User: The target is RlpA, a probable endolytic peptidoglycan transglycosylase from Actinomadura craniellae, and the binder is a nanobody.

Target sequence: MVAKPRKPPSRYRVVRSGSCRASYYWEAQATASGERFDPNELTAAHRTLPLNSRVRVTNPGNGDSVVVRINDRGPFTGGRCLDLSRAAMSAIGGTSAGVIPVRYQLLGRT

Starting nanobody: QVQLQESGGGLVQPGGSLRLSCAASGTTLKGNNVGWYRQAPGKERELVASIDRNDILIYAESVEGRFTISRDNVKNTLYLQMNSLKPEDTAMYYCRDDKTHSWGQGTQVTVSS

Predicted complex (target, then binder):
């Protein structure tokens, strides 16, 4: 039996940081990237960040974080800047609150 | 009971190297978001490097290319190899495990000519 080579870990640097409020969604819908939304993938919507960029999202209330891929546009209302997949919001403990403050870090590949 | 114990700090000249270790007990570091943070006097604690639960490596821009984070799952230990050290790297360095919301006590790194 031949063992598969391990792929090297993905490496990122923090390019830009910010704060805003994040919500989440889980209903199937078309995304701005053209891919089908899957609430179990670690993805998010943002109004202007490049599609396929990576963002580290931190819940400052518990310090938990998750890395998401931007695959959609919005949210456009409600004083929010990120709309997370259900899996992403669950990973940082925000599903009960529904909308939480977050810190985010835009990641660039190295 | 979760404990994170940092070691390996010290005094070093600019351009030198240090290797920090964070030994964990009461939690398993494999599959967790874990990382190194630092705090200089008068500044907020900031991310230095992390390994997320999917083994994605994330570095602060200021340390990219000079520092390398790694995890030894057999020893349950997180490492930070720090090369080409600069005076601005002077800080208390902390290990964190996101799953348990735990911090270590810190190890001091001082880079001085």
């Amino acid at each position: 039996m031949v063992a598969k080579p391990r792929k090297p870990p993905s490496r990122y640097r923090v390019v830009r940081s910010g704060s805003c409020r994040a919500s989440y969604y889980w209903e199937a819908q078309a995304t701005a990237s053209g891919e089908r939304f899957d609430p179990n993938e670690l993805t998010a919507a943002h109004r202007t960040l490049p599609l396929n960029s990576r963002v580290r999202v931190t819940n400052p209330g518990n310090g938990d974080s998750v890395v998401v891929r931007i695959n959609d546009r919005g949210p456009f209302t409600g004083g929010r800047c990120l709309d997370l997949s259900r899996a992403a919001m669950s990973a940082i403990g925000g599903t009960s609150a529904g909308v939480i403050p977050v810190r985010y870090q835009l990641l660039g590949r190295t | 009971q979760v404990q994170l114990q940092e070691s390996g700090g010290g005094l070093v000249q600019p351009g030198g190297s240090l290797r920090l270790s964070c030994a964990a007990s009461g939690t398993t570091l494999k599959g967790n978001n874990v990382g190194w943070y630092r705090q200089a006097p008068g500044k907020e604690r900031e991310l230095v490097a992390s390994i997320d639960r999917n083994d994605i490596l994330i570095y602060a821009e200021s340390v990219e290319g000079r520092f390398t984070i790694s995890r030894d799952n057999v020893k349950n230990t997180l490492y930070l190899q720090m090369n080409s050290l600069k005076p601005e790297d002077t800080a208390m360095y902390y290990c964190r495990d996101d799953k348990t919301h735990s911090w270590g006590q810190g190890t001091q790194v001082t880079v001085s000519s």

How does the starting design sit?

Expert: All structures and outcomes here are computed predictions, untested by experiment. Numbering runs sequentially along each chain, not by an antibody scheme.

The binder's Leu57 and Tyr59, in CDR2, form backbone hydrogen bonds along the target's Ser10, Tyr12 and Val14. CDR3 meets the target's Asn62 to Ser65, and CDR1 also reaches Ser65. From the framework, Tyr37 and Leu47 contact the target's Arg56, while Glu64 pairs with its Arg11.

User: What does His101Lys do in the binder's CDR3? The histidine hydrogen-bonds to the target's Asp64 and the backbone of Asn62.

Expert: It is predicted to stabilize the complex, and this mutant becomes the best design so far. Lysine gives up Asn62 but forms a salt bridge with Asp64. A dependable positive charge probably suits that carboxylate better than a mostly neutral histidine.

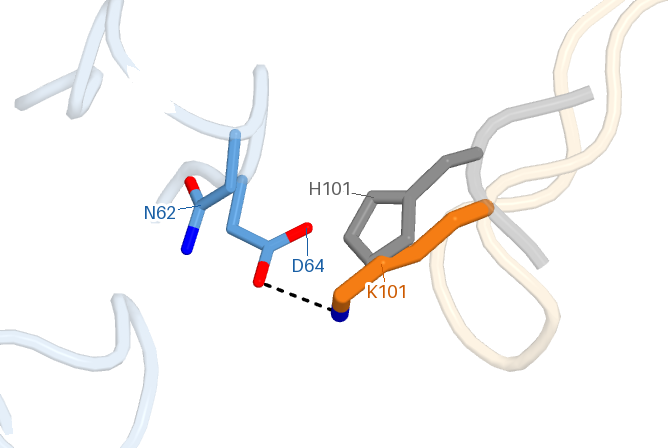
His101Lys beside the target's Asn62 and Asp64, with the old side chain gray, the new one orange and target residues blue. The close-ups each come from a single predicted structure, whose polar contacts are dashed; the text counts only contacts that most of the models share.

User: And Asp98Gln? This CDR3 aspartate lies near the target's Asp64, another negative charge.

Expert: The mutation is computed to be favorable and is carried forward with Lys101. Glutamine rests against the target's Asp64 and Ser65, hydrogen-bonding to the serine's backbone and side chain. The binder's Asn33 also gains a bond to Ser65. Removing repulsion while adding hydrogen bonds likely explains the gain.

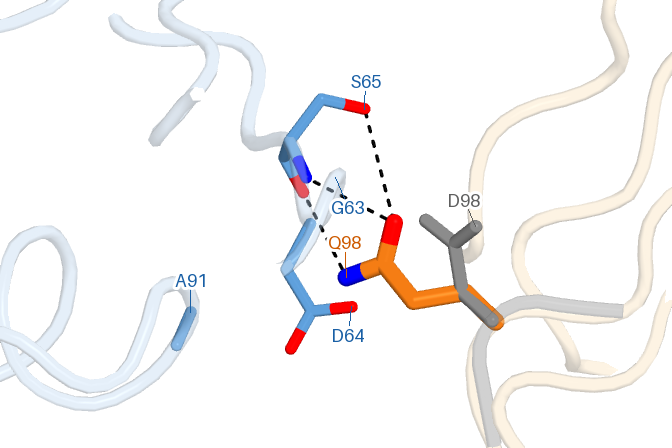
Asp98Gln with the target's Gly63, Asp64 and Ser65.

User: In CDR2, Leu57 lies against the target's Pro9 and Arg11, besides making its backbone bonds. What about Leu57Ile?

Expert: This is predicted to destabilize the complex, so leucine stays. The backbone bonds survive, but the contacts with Pro9 and Arg11 disappear. Isoleucine branches closer to the backbone and probably cannot cover the same surface.

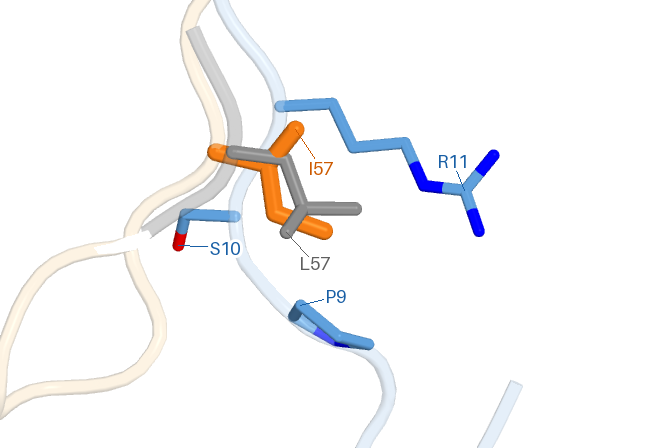
Leu57Ile with the target's Pro9, Ser10 and Arg11.

User: Ser50, also in CDR2, only grazes the target's Arg56. How does Ser50His fare?

Expert: It is computed to be strongly unfavorable and is dropped. The mutant has no reliable placement on the target, so there are no contacts to read. A ring may be too bulky beside Arg56.

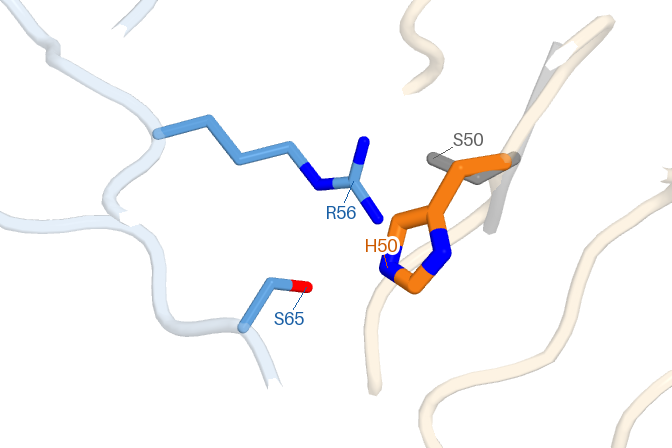
Ser50His near the target's Arg56 and Ser65.

User: What happens with Tyr59Phe, where the binder's backbone bonds to the target's Tyr12 and Val14?

Expert: Predicted stability is essentially unchanged, and tyrosine is retained. Phenylalanine keeps the backbone bonds and leans on the target's Arg11, suggesting that the hydroxyl contributes little.

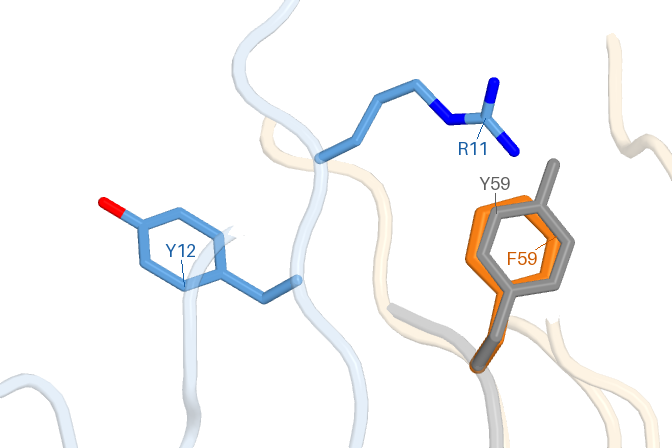
Tyr59Phe with the target's Arg11 and Tyr12.

User: And Tyr59Lys, at the same backbone-bonded position?

Expert: Lysine is predicted to destabilize the complex greatly, so it is set aside. No dependable binding arrangement emerges. Losing the ring may unsettle this strand, and a positive charge near the target's Arg11 could add to the cost.

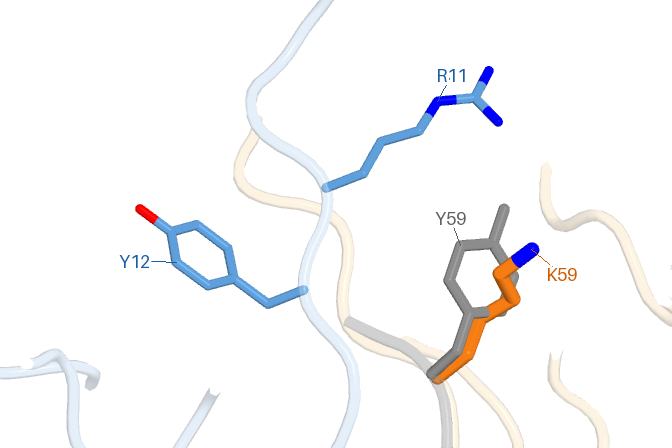
Tyr59Lys with the target's Arg11 and Tyr12.

User: Between those strand positions, the binder's Ile58 touches the target's Arg56 and Leu107. What does Ile58Val do?

Expert: It is computed to be about neutral, and isoleucine stays. Valine keeps the same partners, so a slightly smaller hydrophobic group seems sufficient. Elsewhere, the binder's Asn33 loses a bond to the target's Ser65 and its Asp52 leaves Val67, with little net effect.

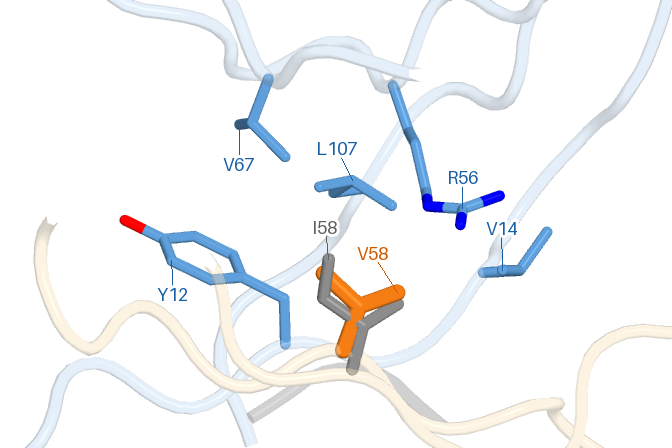
Ile58Val among the target's Tyr12, Val14, Arg56, Val67 and Leu107.

User: How about Asn54Trp? That CDR2 asparagine just brushes the target's Leu42.

Expert: The mutation is computed to be highly unfavorable and is not kept. Tryptophan does settle against Leu42, while the binder's Asp52 loses touch with the target's Val67. These contacts hardly explain so large a penalty, though the bulky ring might distort the loop.

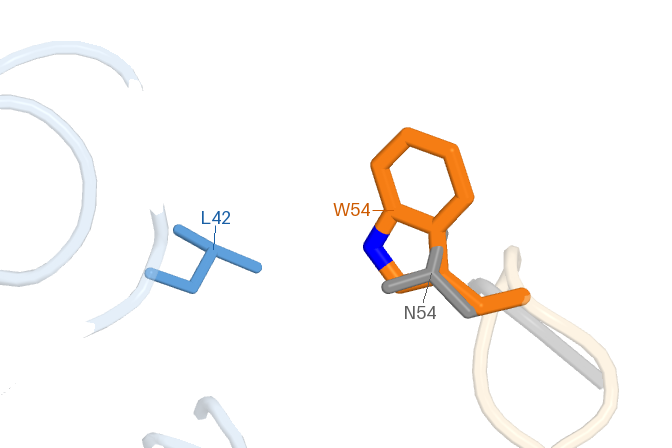
Asn54Trp beside the target's Leu42.

User: In CDR1, Asn33 hydrogen-bonds to the backbone and side chain of the target's Ser65. What comes of Asn33Lys?

Expert: It is predicted to destabilize the complex severely, so asparagine remains. The mutant's position on the target is uncertain. A long, charged side chain probably cannot reproduce the compact amide's bonds.

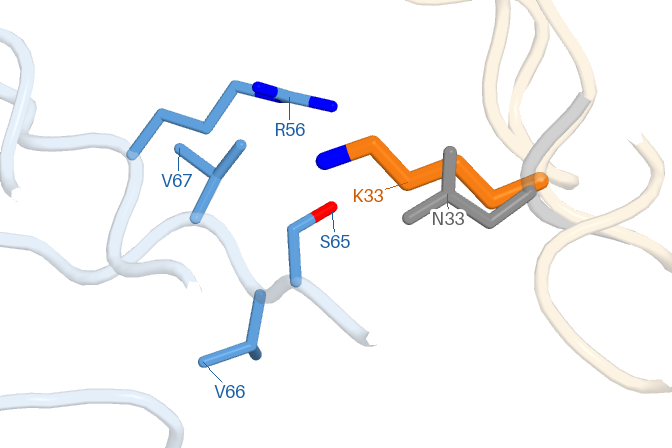
Asn33Lys overlaid on the earlier design's pose, near the target's Arg56, Ser65 and Val67.

User: Back at the binder's Tyr59, paired with the target's Tyr12 and Val14, what about Tyr59Gln?

Expert: Glutamine is computed to be very unfavorable and is discarded, with no trustworthy docked structure. Since it is neutral, charge alone is unlikely to explain the lysine result. The missing aromatic ring is the common feature.

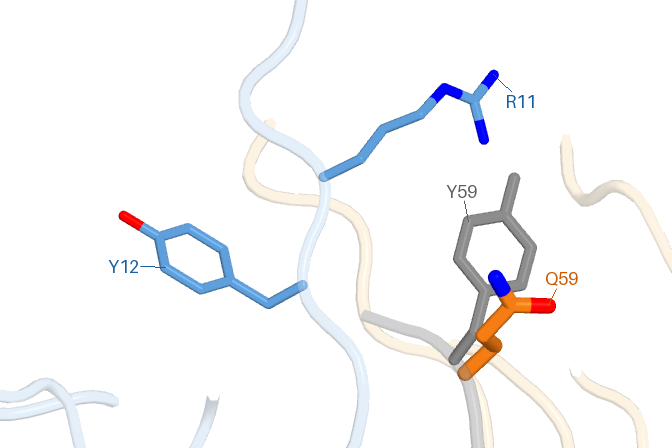
Tyr59Gln with the target's Arg11 and Tyr12.

User: What does Ser50Arg do, given the serine's faint contact with the target's Arg56?

Expert: The prediction is that it sharply destabilizes the complex, and serine stays. As with histidine, no convincing binding mode appears. Both results suggest limited room, and arginine would also bring like charges together.

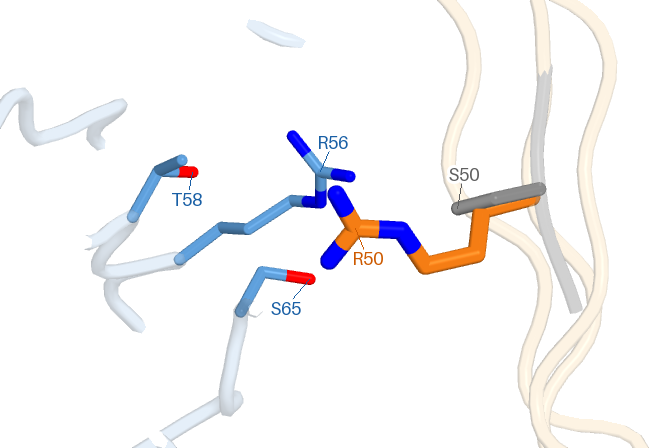
Ser50Arg overlaid on the earlier design's pose, near the target's Arg56, Thr58 and Ser65.

User: And Asn33His, replacing the amide that bonds to the target's Ser65?

Expert: This one is computed to be unfavorable and is passed over. Histidine touches Ser65 without hydrogen-bonding to it. The binder's Gln98 also loses a bond to that serine, and its Asp52 parts from the target's Val67. Asparagine's size and geometry seem to matter to this network.

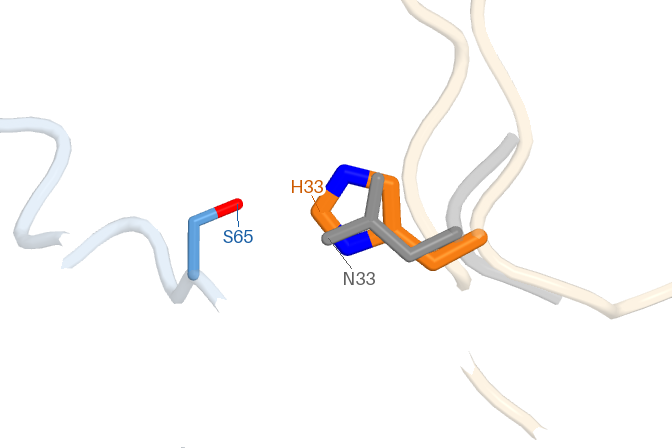
Asn33His beside the target's Ser65.

User: Lys99, in CDR3, has no consistent contact with the target. What about Lys99Arg?

Expert: It is predicted to leave stability much as it is, so lysine is kept. Arginine finds no lasting partner either, which fits a like-for-like swap outside the interface.

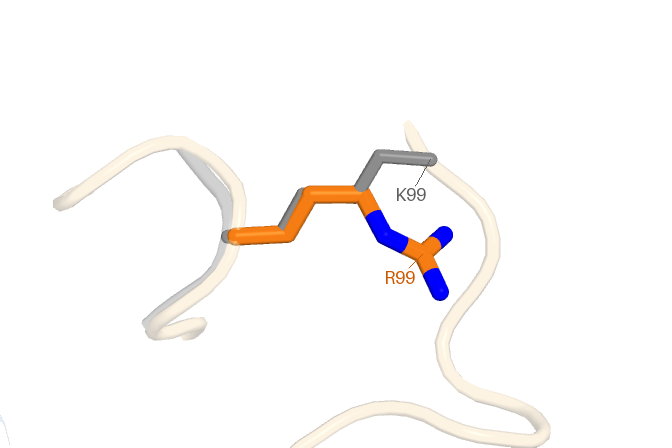
Lys99Arg, with no target residue close enough to draw.

User: Next to it, Gln98 touches the target's Asp64 and hydrogen-bonds to Ser65. How does Gln98Asn do?

Expert: It is computed to be markedly unfavorable, and glutamine stays. The mutant cannot be placed with confidence. Asparagine offers the same amide on a side chain one carbon shorter, so reach is a plausible cause.

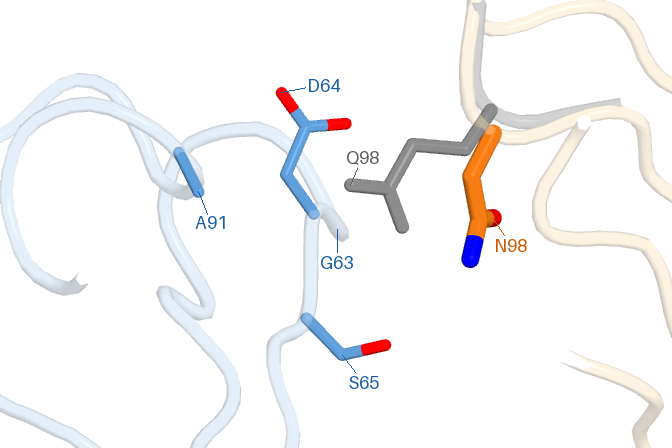
Gln98Asn overlaid on the earlier design's pose, near the target's Gly63, Asp64 and Ser65.

User: What about Leu57Ser, at the binder leucine that covers the target's Pro9 and Arg11?

Expert: Serine is predicted to destabilize the complex heavily and is rejected. No credible bound arrangement remains. Together with the isoleucine result, this suggests that leucine's nonpolar contact matters in addition to the backbone pairing.

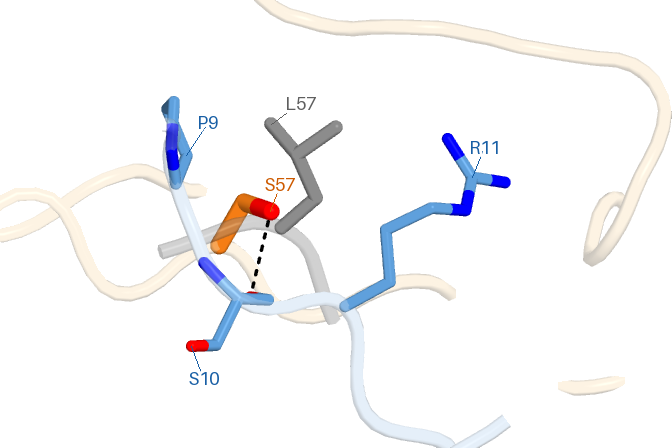
Leu57Ser with the target's Pro9, Ser10 and Arg11.

User: Asp52, in CDR2, rests against the target's Val67. What does Asp52Glu do?

Expert: It is predicted to stabilize the complex and joins Lys101 and Gln98 in the best design so far. Glutamate keeps the Val67 contact and forms a salt bridge with the target's Arg56, probably because the extra carbon brings its charge within reach. The binder's Arg53 also meets the target's Leu42, although Asn33 loses a bond to Ser65.

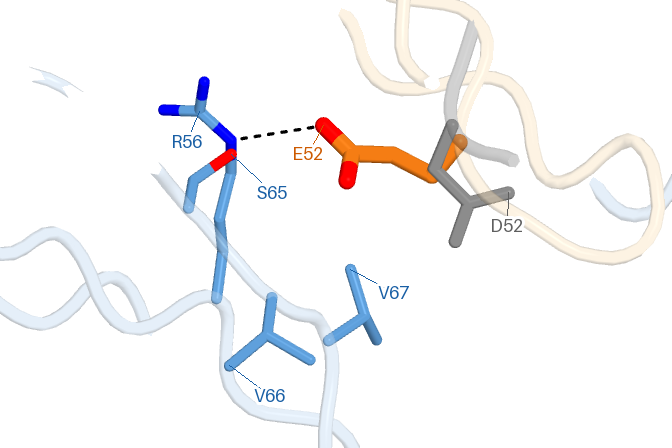
Asp52Glu with the target's Arg56, Ser65 and Val67.

User: On that design, how does Tyr59Arg fare? The tyrosine still pairs with the target's Tyr12 and Val14.

Expert: Arginine is computed to be unfavorable, so tyrosine remains. The backbone bonds persist, but the binder's Glu64 loses contact with the target's Thr110. Arginine's flat end may partly imitate a ring, though its milder penalty than lysine or glutamine could also reflect the newly added Glu52.

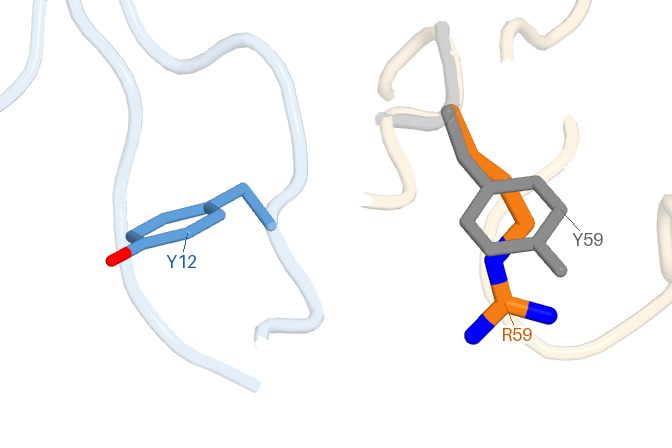
Tyr59Arg beside the target's Tyr12.

User: And Gln98Ser, replacing the glutamine that lies against the target's Asp64 and bonds to Ser65?

Expert: The swap is predicted to destabilize the complex and is not adopted. Serine only skims the target's Gly63 and Asp64, and the binder's Arg96 loses a salt bridge to Asp64. Some CDR2 contacts shift too. Short reach again seems likely, though the contacts do not show why asparagine's penalty is larger.

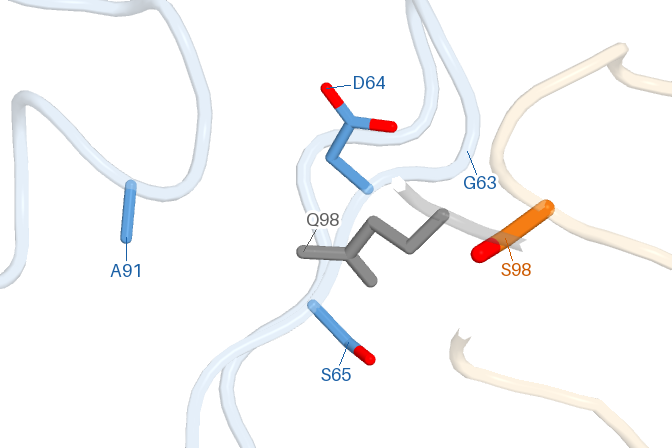
Gln98Ser with the target's Gly63, Asp64 and Ser65.

User: What happens with Glu52Thr? The glutamate pairs with the target's Arg56 and touches Val67.

Expert: Threonine is computed to be strongly unfavorable, so glutamate stays. The mutant has no well-defined position on the target. Threonine is short and uncharged, which suggests this site wants an acid, preferably one that reaches Arg56.

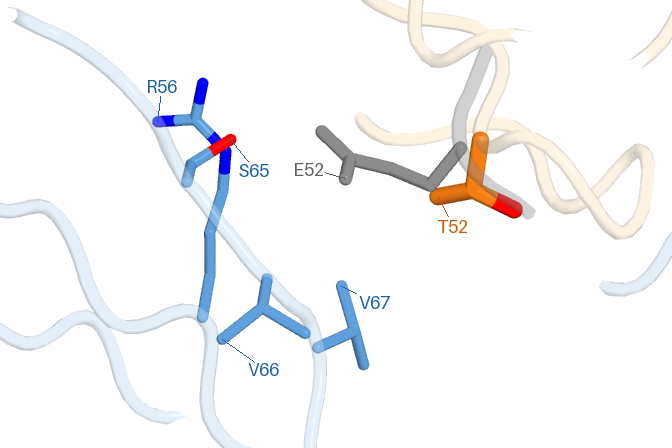
Glu52Thr overlaid on the earlier design's pose, near the target's Arg56, Ser65 and Val67.

User: Which design is best overall?

Expert: The one combining His101Lys, Asp98Gln and Asp52Glu. It is computed to be far more favorable than the start, although its predicted interface is only moderately certain.

Final nanobody: QVQLQESGGGLVQPGGSLRLSCAASGTTLKGNNVGWYRQAPGKERELVASIERNDILIYAESVEGRFTISRDNVKNTLYLQMNSLKPEDTAMYYCRDQKTKSWGQGTQVTVSS

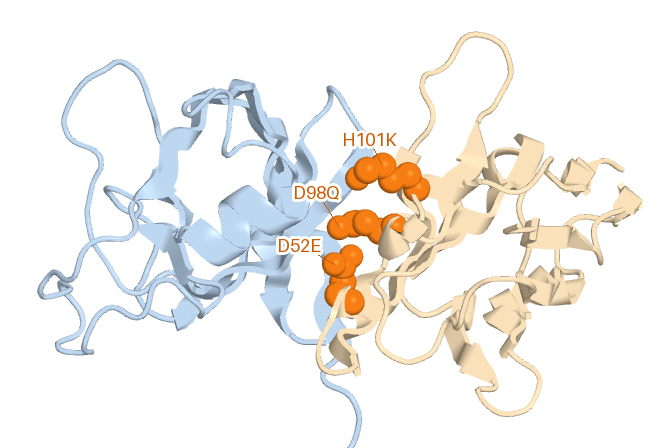
The final complex, with the target pale blue, the binder pale orange and the side chains that differ from the start as orange spheres.

User: What does this target want from a binder?

Expert: The predictions favor polar side chains with the right charge and reach. That means lysine at binder position 101 for the target's Asp64, glutamate at 52 for its Arg56, and glutamine at 98 with asparagine at 33 for its Ser65.

Along the target's Pro9 to Val14, they favor CDR2 backbone pairing supported by leucine at 57 and an aromatic ring at 59. Position 58 accepts isoleucine or valine against the target's Arg56 and Leu107.

They argue against large side chains at 50, tryptophan at 54, lysine or histidine at 33, isoleucine or serine at 57, and nonaromatic polar residues at 59. They also disfavor losing the acid at 52, or placing an acidic or shorter side chain at 98.